Researcher: A tyrosine on a strand of the target, phosphopantetheine adenylyltransferase from Thermoproteaceae, meets the first helix of a 75-residue minibinder.

The target is: MLRAKSMRKVAVGGTFDTLHTGHTALLFTALNYGRKVLVGVTSDEFAQAYKAYKVKPLKIRLLNLRSLIKELGGNDRDVIIDVINDPYGPTIVDPTIDAIVVSLETLPRAIEINNLRRERGLRPLYIIAVPIIKDGFGNKISSTLIRDRTGTRELNG

The starting binder is: MSPFELFAKLQDNAPPNVFYVLVKDKITGKARVFKVELKGKTVKIVLLMGNDKEILEEIAKAFKERKDMDAELEN

Modeller: That is target Tyr126. The binder's first strand pairs with target Ile127 and Ala129, while its second helix covers target Leu104, Leu107 and Pro108. All structures and outcomes here are computed, not measured.

Researcher: Binder Ala8, in the first helix, touches target Leu2. True or false: A8L boosts predicted affinity.

Modeller: True, it goes up. Leucine reaches target Tyr126, and binder Phe4 gains target Met7. The longer side chain probably buries more nonpolar surface. This design becomes the baseline.

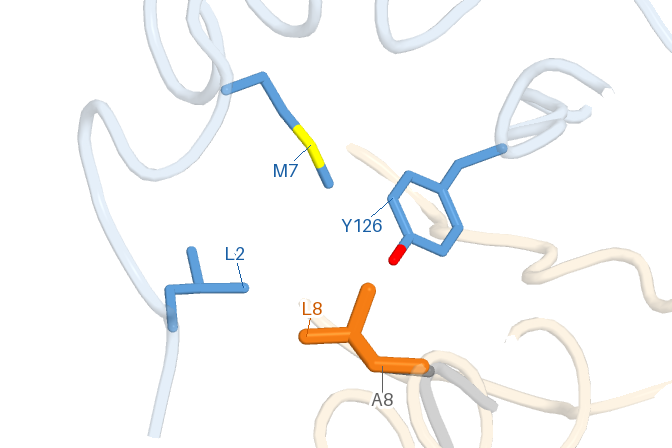
A8L with target Leu2, Met7 and Tyr126; the old side chain is gray, the new one orange and target residues blue. Dashes in these pictures mark polar contacts in a single prediction; some don't hold up in repeat predictions, and the text doesn't count them.

Researcher: Binder Leu56, in the second helix, has no consistent target contact. Does binding get worse or better with L56M?

Modeller: Most likely neither, by prediction. Methionine finds no partner either, which may explain it. Leucine stays.

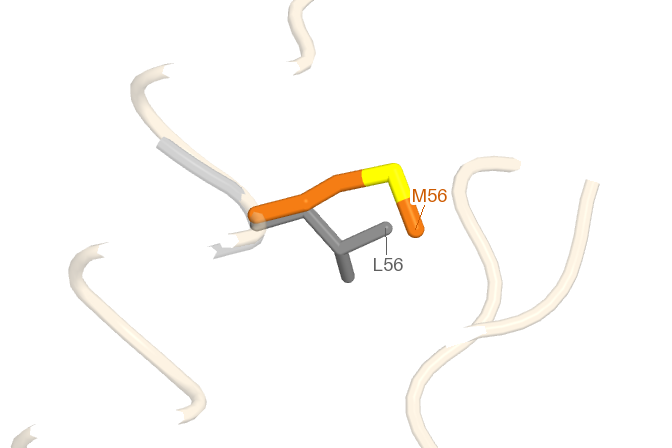
L56M, with no target residue near enough to draw.

Researcher: Binder Lys26, in a loop, touches target Ala25 and Phe28. Does K26P raise, lower or preserve predicted binding?

Modeller: It raises it. Proline keeps both and adds target Val130 and Ile133. Binder Ile27 gains target Ile141, and binder Lys24 hydrogen-bonds to target Tyr33. A compact, uncharged ring plausibly suits this nonpolar patch and steadies the loop. K26P joins the baseline.

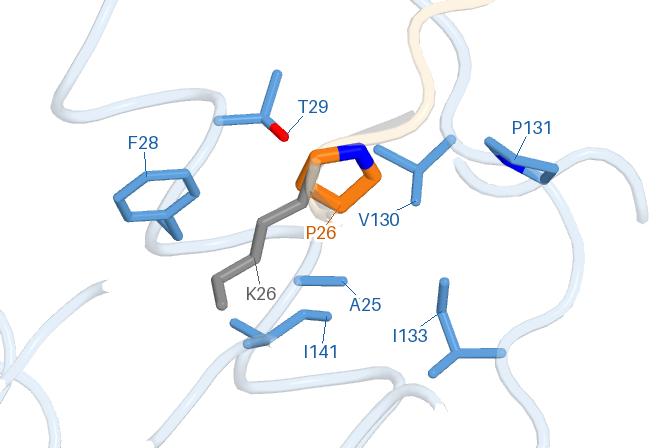
K26P with target Ala25, Phe28, Val130 and Ile133.

Researcher: Besides that bond to Tyr33, binder Lys24 in the first strand pairs its backbone with target Ala129. True or false: K24Y boosts affinity.

Modeller: False; predicted affinity stays level. Tyrosine trades the Tyr33 bond for contact with target Thr29. The backbone pairing persists and may matter more. Lysine stays.

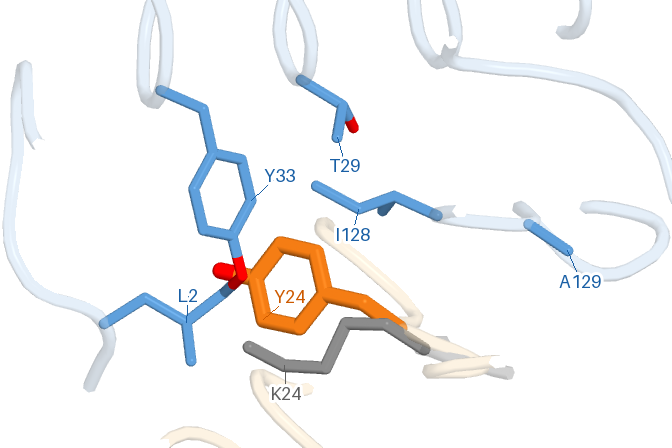
K24Y with target Thr29, Tyr33 and Ala129.

Researcher: Binder Phe7, in the first helix, rests against target Tyr126 and Ile127. Is modelled binding worse or better with F7H?

Modeller: Probably neither. Histidine keeps both contacts and hydrogen-bonds to the Ile127 backbone, perhaps just repaying the cost of burying a polar ring. The baseline holds.

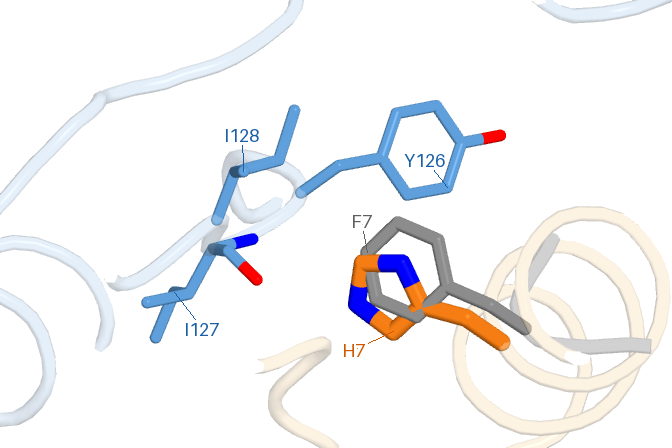
F7H with target Tyr126, Ile127 and Ile128.

Researcher: Binder Ile59, in the second helix, sits against target Leu104 and Leu107. Does I59F raise, lower or preserve predicted binding?

Modeller: It lowers it. Phenylalanine touches the same leucines, and binder Pro26 gains target Phe137, so the contacts alone don't explain the drop. The ring may fit poorly. Isoleucine stays.

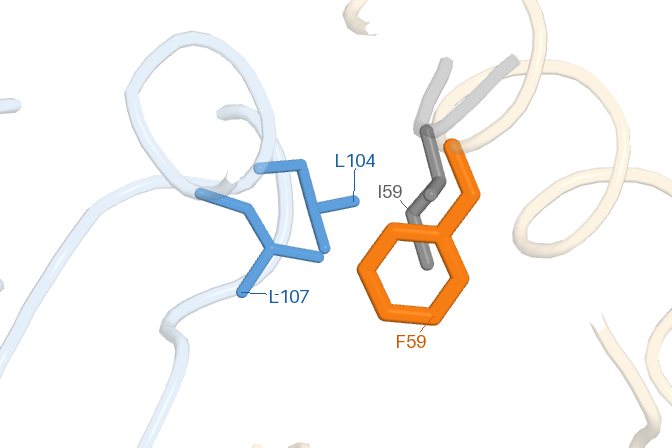
I59F with target Leu104 and Leu107.

Researcher: Binder Tyr20, in the first strand, grazes target Ile127. True or false: Y20W boosts affinity.

Modeller: False; computed affinity stays level. Tryptophan also only brushes Ile127, so its extra bulk seems unused. The baseline is unchanged.

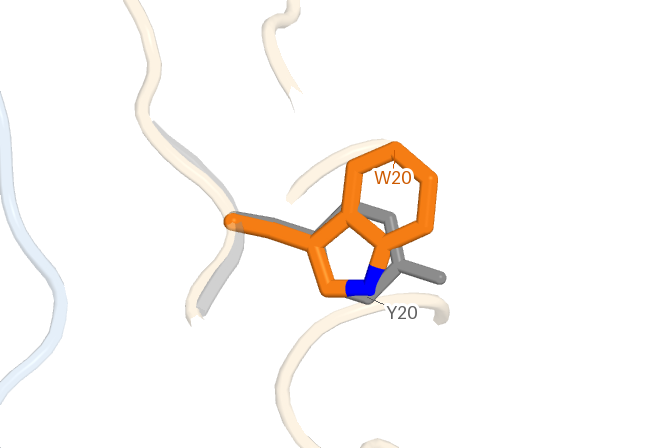
Y20W, with no target residue close enough to show.

Researcher: Binder Val21, next along, contacts target Leu107 and Ile127. Is predicted binding worse or better with V21G?

Modeller: Most likely neither. Glycine hardly reaches Ile127, and some neighbouring contacts go, but binder Phe34 meets target Leu107 and binder Phe7 shifts to target Ile128, possibly compensating. Valine stays.

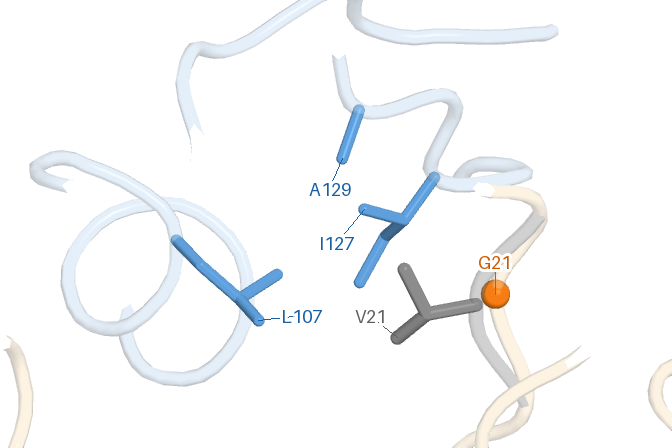
V21G with target Leu107, Ile127 and Ala129.

Researcher: Back to binder Lys24, bonded to target Tyr33 and Ala129. Does K24R raise, lower or preserve modelled binding?

Modeller: It preserves it. Like tyrosine, arginine loses the Tyr33 bond and keeps the backbone pairing, suggesting the side-chain bond is dispensable. The baseline keeps lysine.

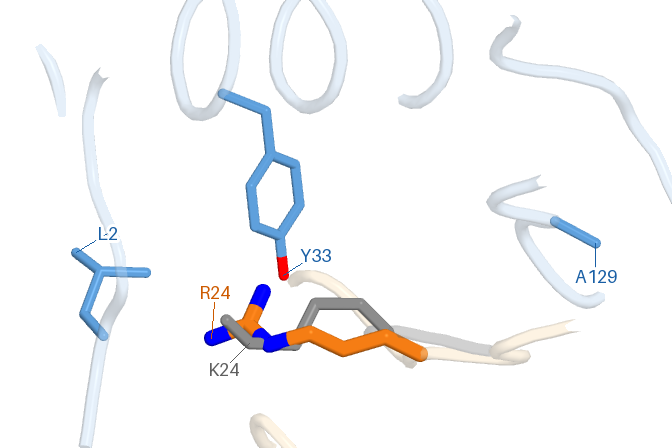
K24R with target Leu2, Tyr33 and Ala129.

Researcher: Binder Val23, in the same strand, touches target Leu104, Ala129 and Pro131. True or false: V23Y boosts affinity.

Modeller: False; it is predicted to stay level. Tyrosine retains Leu104 and Pro131, while binder Ile55 loses Leu104. The ring seems to rearrange packing without improving it. Valine remains.

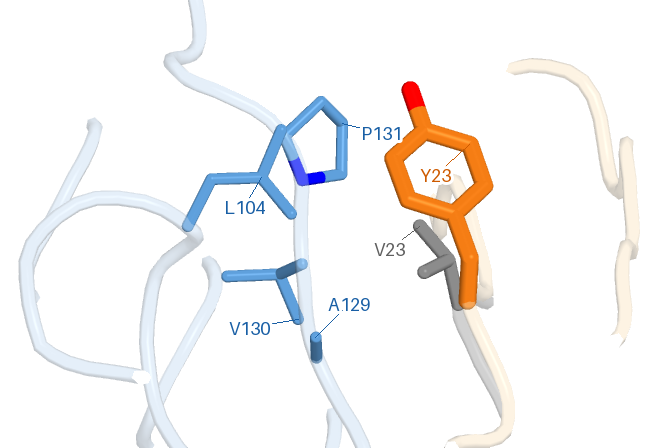
V23Y with target Leu104, Ala129 and Pro131.

Researcher: Binder Ile59 still lies against target Leu104 and Leu107. Does predicted binding get worse or better with I59Y?

Modeller: Worse, most likely. Tyrosine adds target Ala129 and a hydrogen bond to the target Val130 backbone, but binder Val23 and Ile55 lose Leu104. With phenylalanine also worse, I infer that aromatic rings are too bulky here. Isoleucine stays.

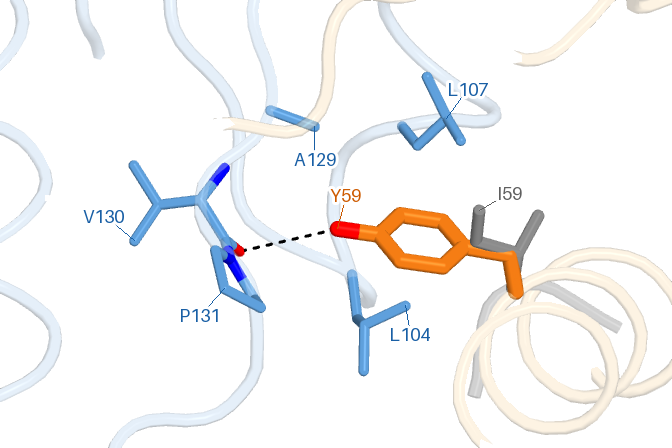
I59Y with target Leu104, Leu107, Ala129 and Val130.

Researcher: Consider binder Phe7 again, against target Tyr126 and Ile127. Does F7L raise, lower or preserve computed binding?

Modeller: It preserves it. Leucine only skims those residues and target Ile128, so close ring contact appears optional. The baseline holds.

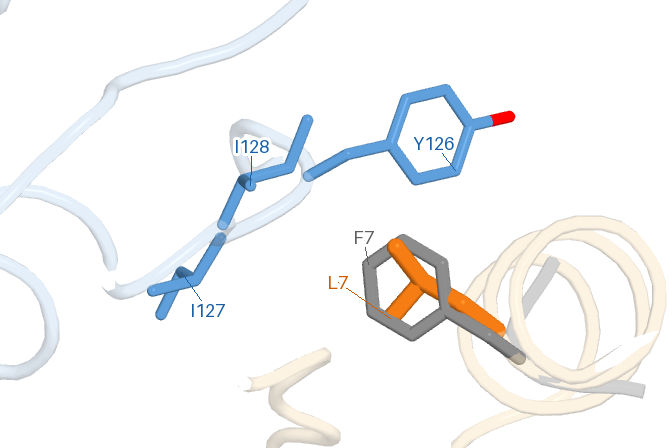
F7L with target Tyr126, Ile127 and Ile128.

Researcher: Binder Leu8 leans on target Tyr126. True or false: L8I boosts affinity.

Modeller: False; expected affinity stays level. Isoleucine also reaches Tyr126, presumably offering similar nonpolar surface. Leucine remains.

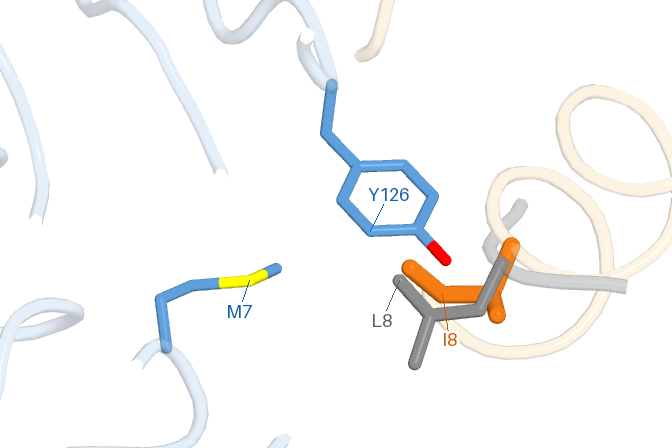
L8I with target Met7 and Tyr126.

Researcher: Binder Phe4, in the first helix, touches target Ser6, Met7 and Tyr33. Is predicted binding worse or better with F4Y?

Modeller: Most likely neither. Tyrosine hydrogen-bonds to Ser6 and keeps the others. That bond may merely replace one to water. Phenylalanine stays.

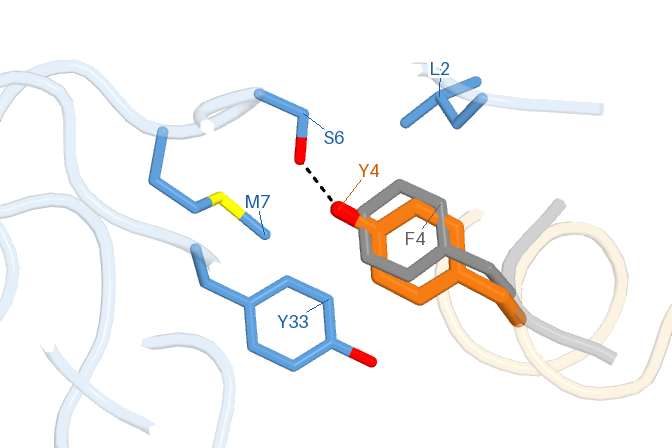
F4Y with target Ser6, Met7 and Tyr33.

Researcher: Binder Arg32, in the second strand, makes no lasting target contact. Does R32E raise, lower or preserve predicted binding?

Modeller: It raises it. Glutamate has no stable target partner either, so contacts don't explain this. Reversing the charge might help the binder's fold or longer-range electrostatics. The mutation joins the baseline.

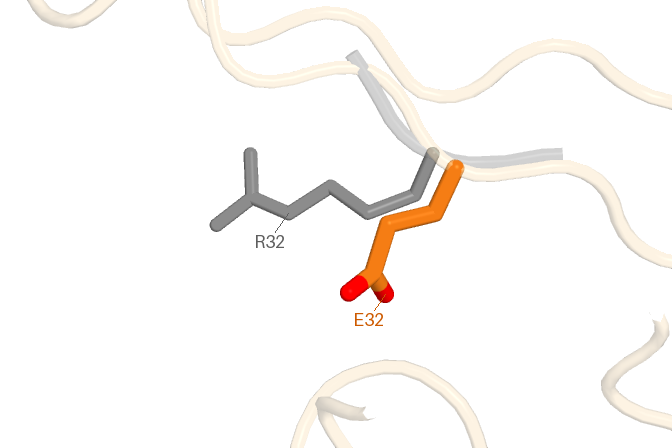
R32E, with no target residue near enough to draw.

Researcher: Binder Leu22, in the first strand, touches target Ile128 and pairs its backbone with target Ile127 and Ala129. True or false: L22R boosts affinity.

Modeller: False; modelled affinity stays level. Arginine exchanges the Ile128 contact for a hydrogen bond to target Tyr33, apparently an even trade with the pairing intact. Leucine stays.

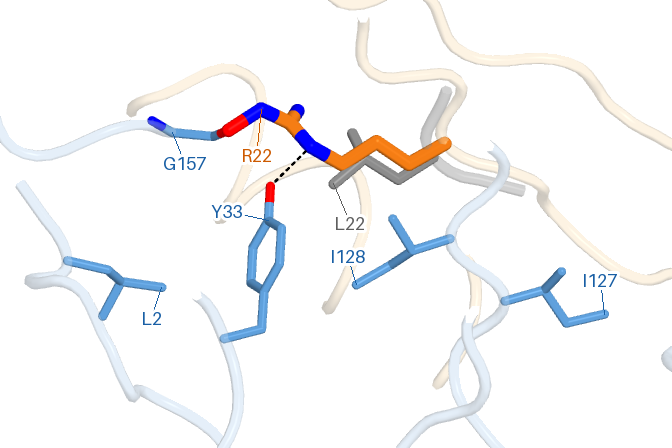
L22R with target Tyr33, Ile127 and Ile128.

Researcher: Binder Phe19, also in that strand, meets target Ile111, Asn114 and Asn115. Is predicted binding worse or better with F19H?

Modeller: Probably neither. Histidine keeps only Ile111, and binder Leu38 and Phe63 lose some packing. The contacts leave this tolerance unexplained. The baseline holds.

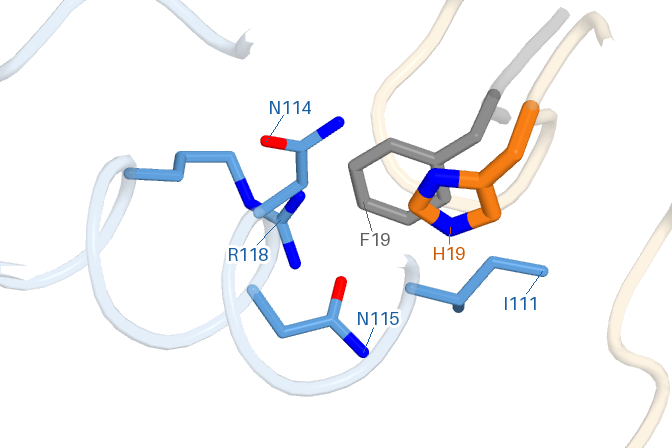
F19H with target Ile111, Asn114 and Asn115.

Researcher: Binder Val21 still touches target Leu107 and Ile127. Does V21A raise, lower or preserve predicted binding?

Modeller: It preserves it. Alanine keeps only Ile127. Since glycine is tolerated too, this side chain probably contributes little. Valine stays.

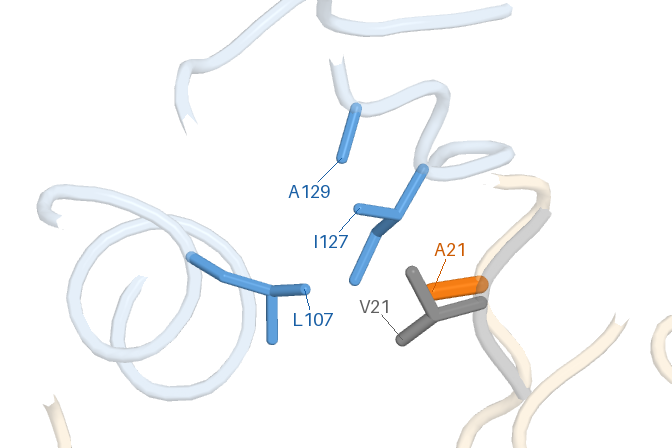
V21A with target Leu107, Ile127 and Ala129.

Researcher: Which design ranks best overall?

Modeller: A8L/K26P/R32E, which is predicted to be far better than the start and has a confidently modelled interface.

Its sequence is: MSPFELFLKLQDNAPPNVFYVLVKDPITGKAEVFKVELKGKTVKIVLLMGNDKEILEEIAKAFKERKDMDAELEN

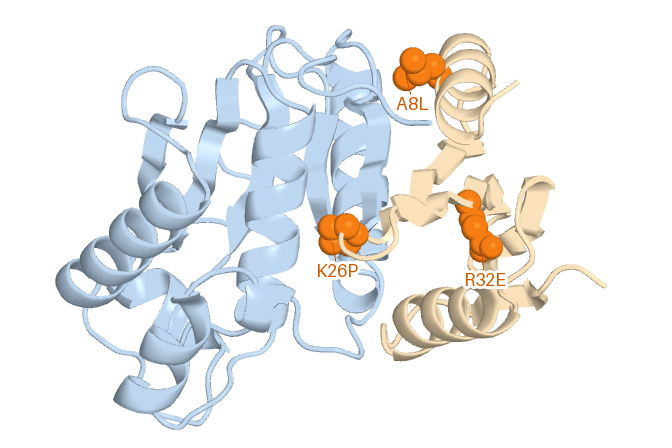
The whole final complex, with the target pale blue, the binder pale orange and the A8L/K26P/R32E side chains as orange spheres.

Researcher: What does this target want from a binder?

Modeller: The predictions favor a paired strand flanked by nonpolar packing. Binder positions 22 and 24 bond through their backbones to the target strand at Ile127 and Ala129, and tolerate the side-chain changes tried. Binder position 8 favors leucine or isoleucine against target Tyr126, and position 26 favors proline over lysine beside target Phe28, Val130 and Ile133. Away from direct contact, binder position 32 favors glutamate over arginine.

At binder position 59, the predictions favor keeping isoleucine against target Leu104 and Leu107 and avoiding aromatic rings. Binder Phe63 also covers that target helix, and binder Arg66 forms a salt bridge with target Glu112, though no mutation tests either. Elsewhere, the larger rings and new side-chain hydrogen bonds tried bring no predicted gain on their own.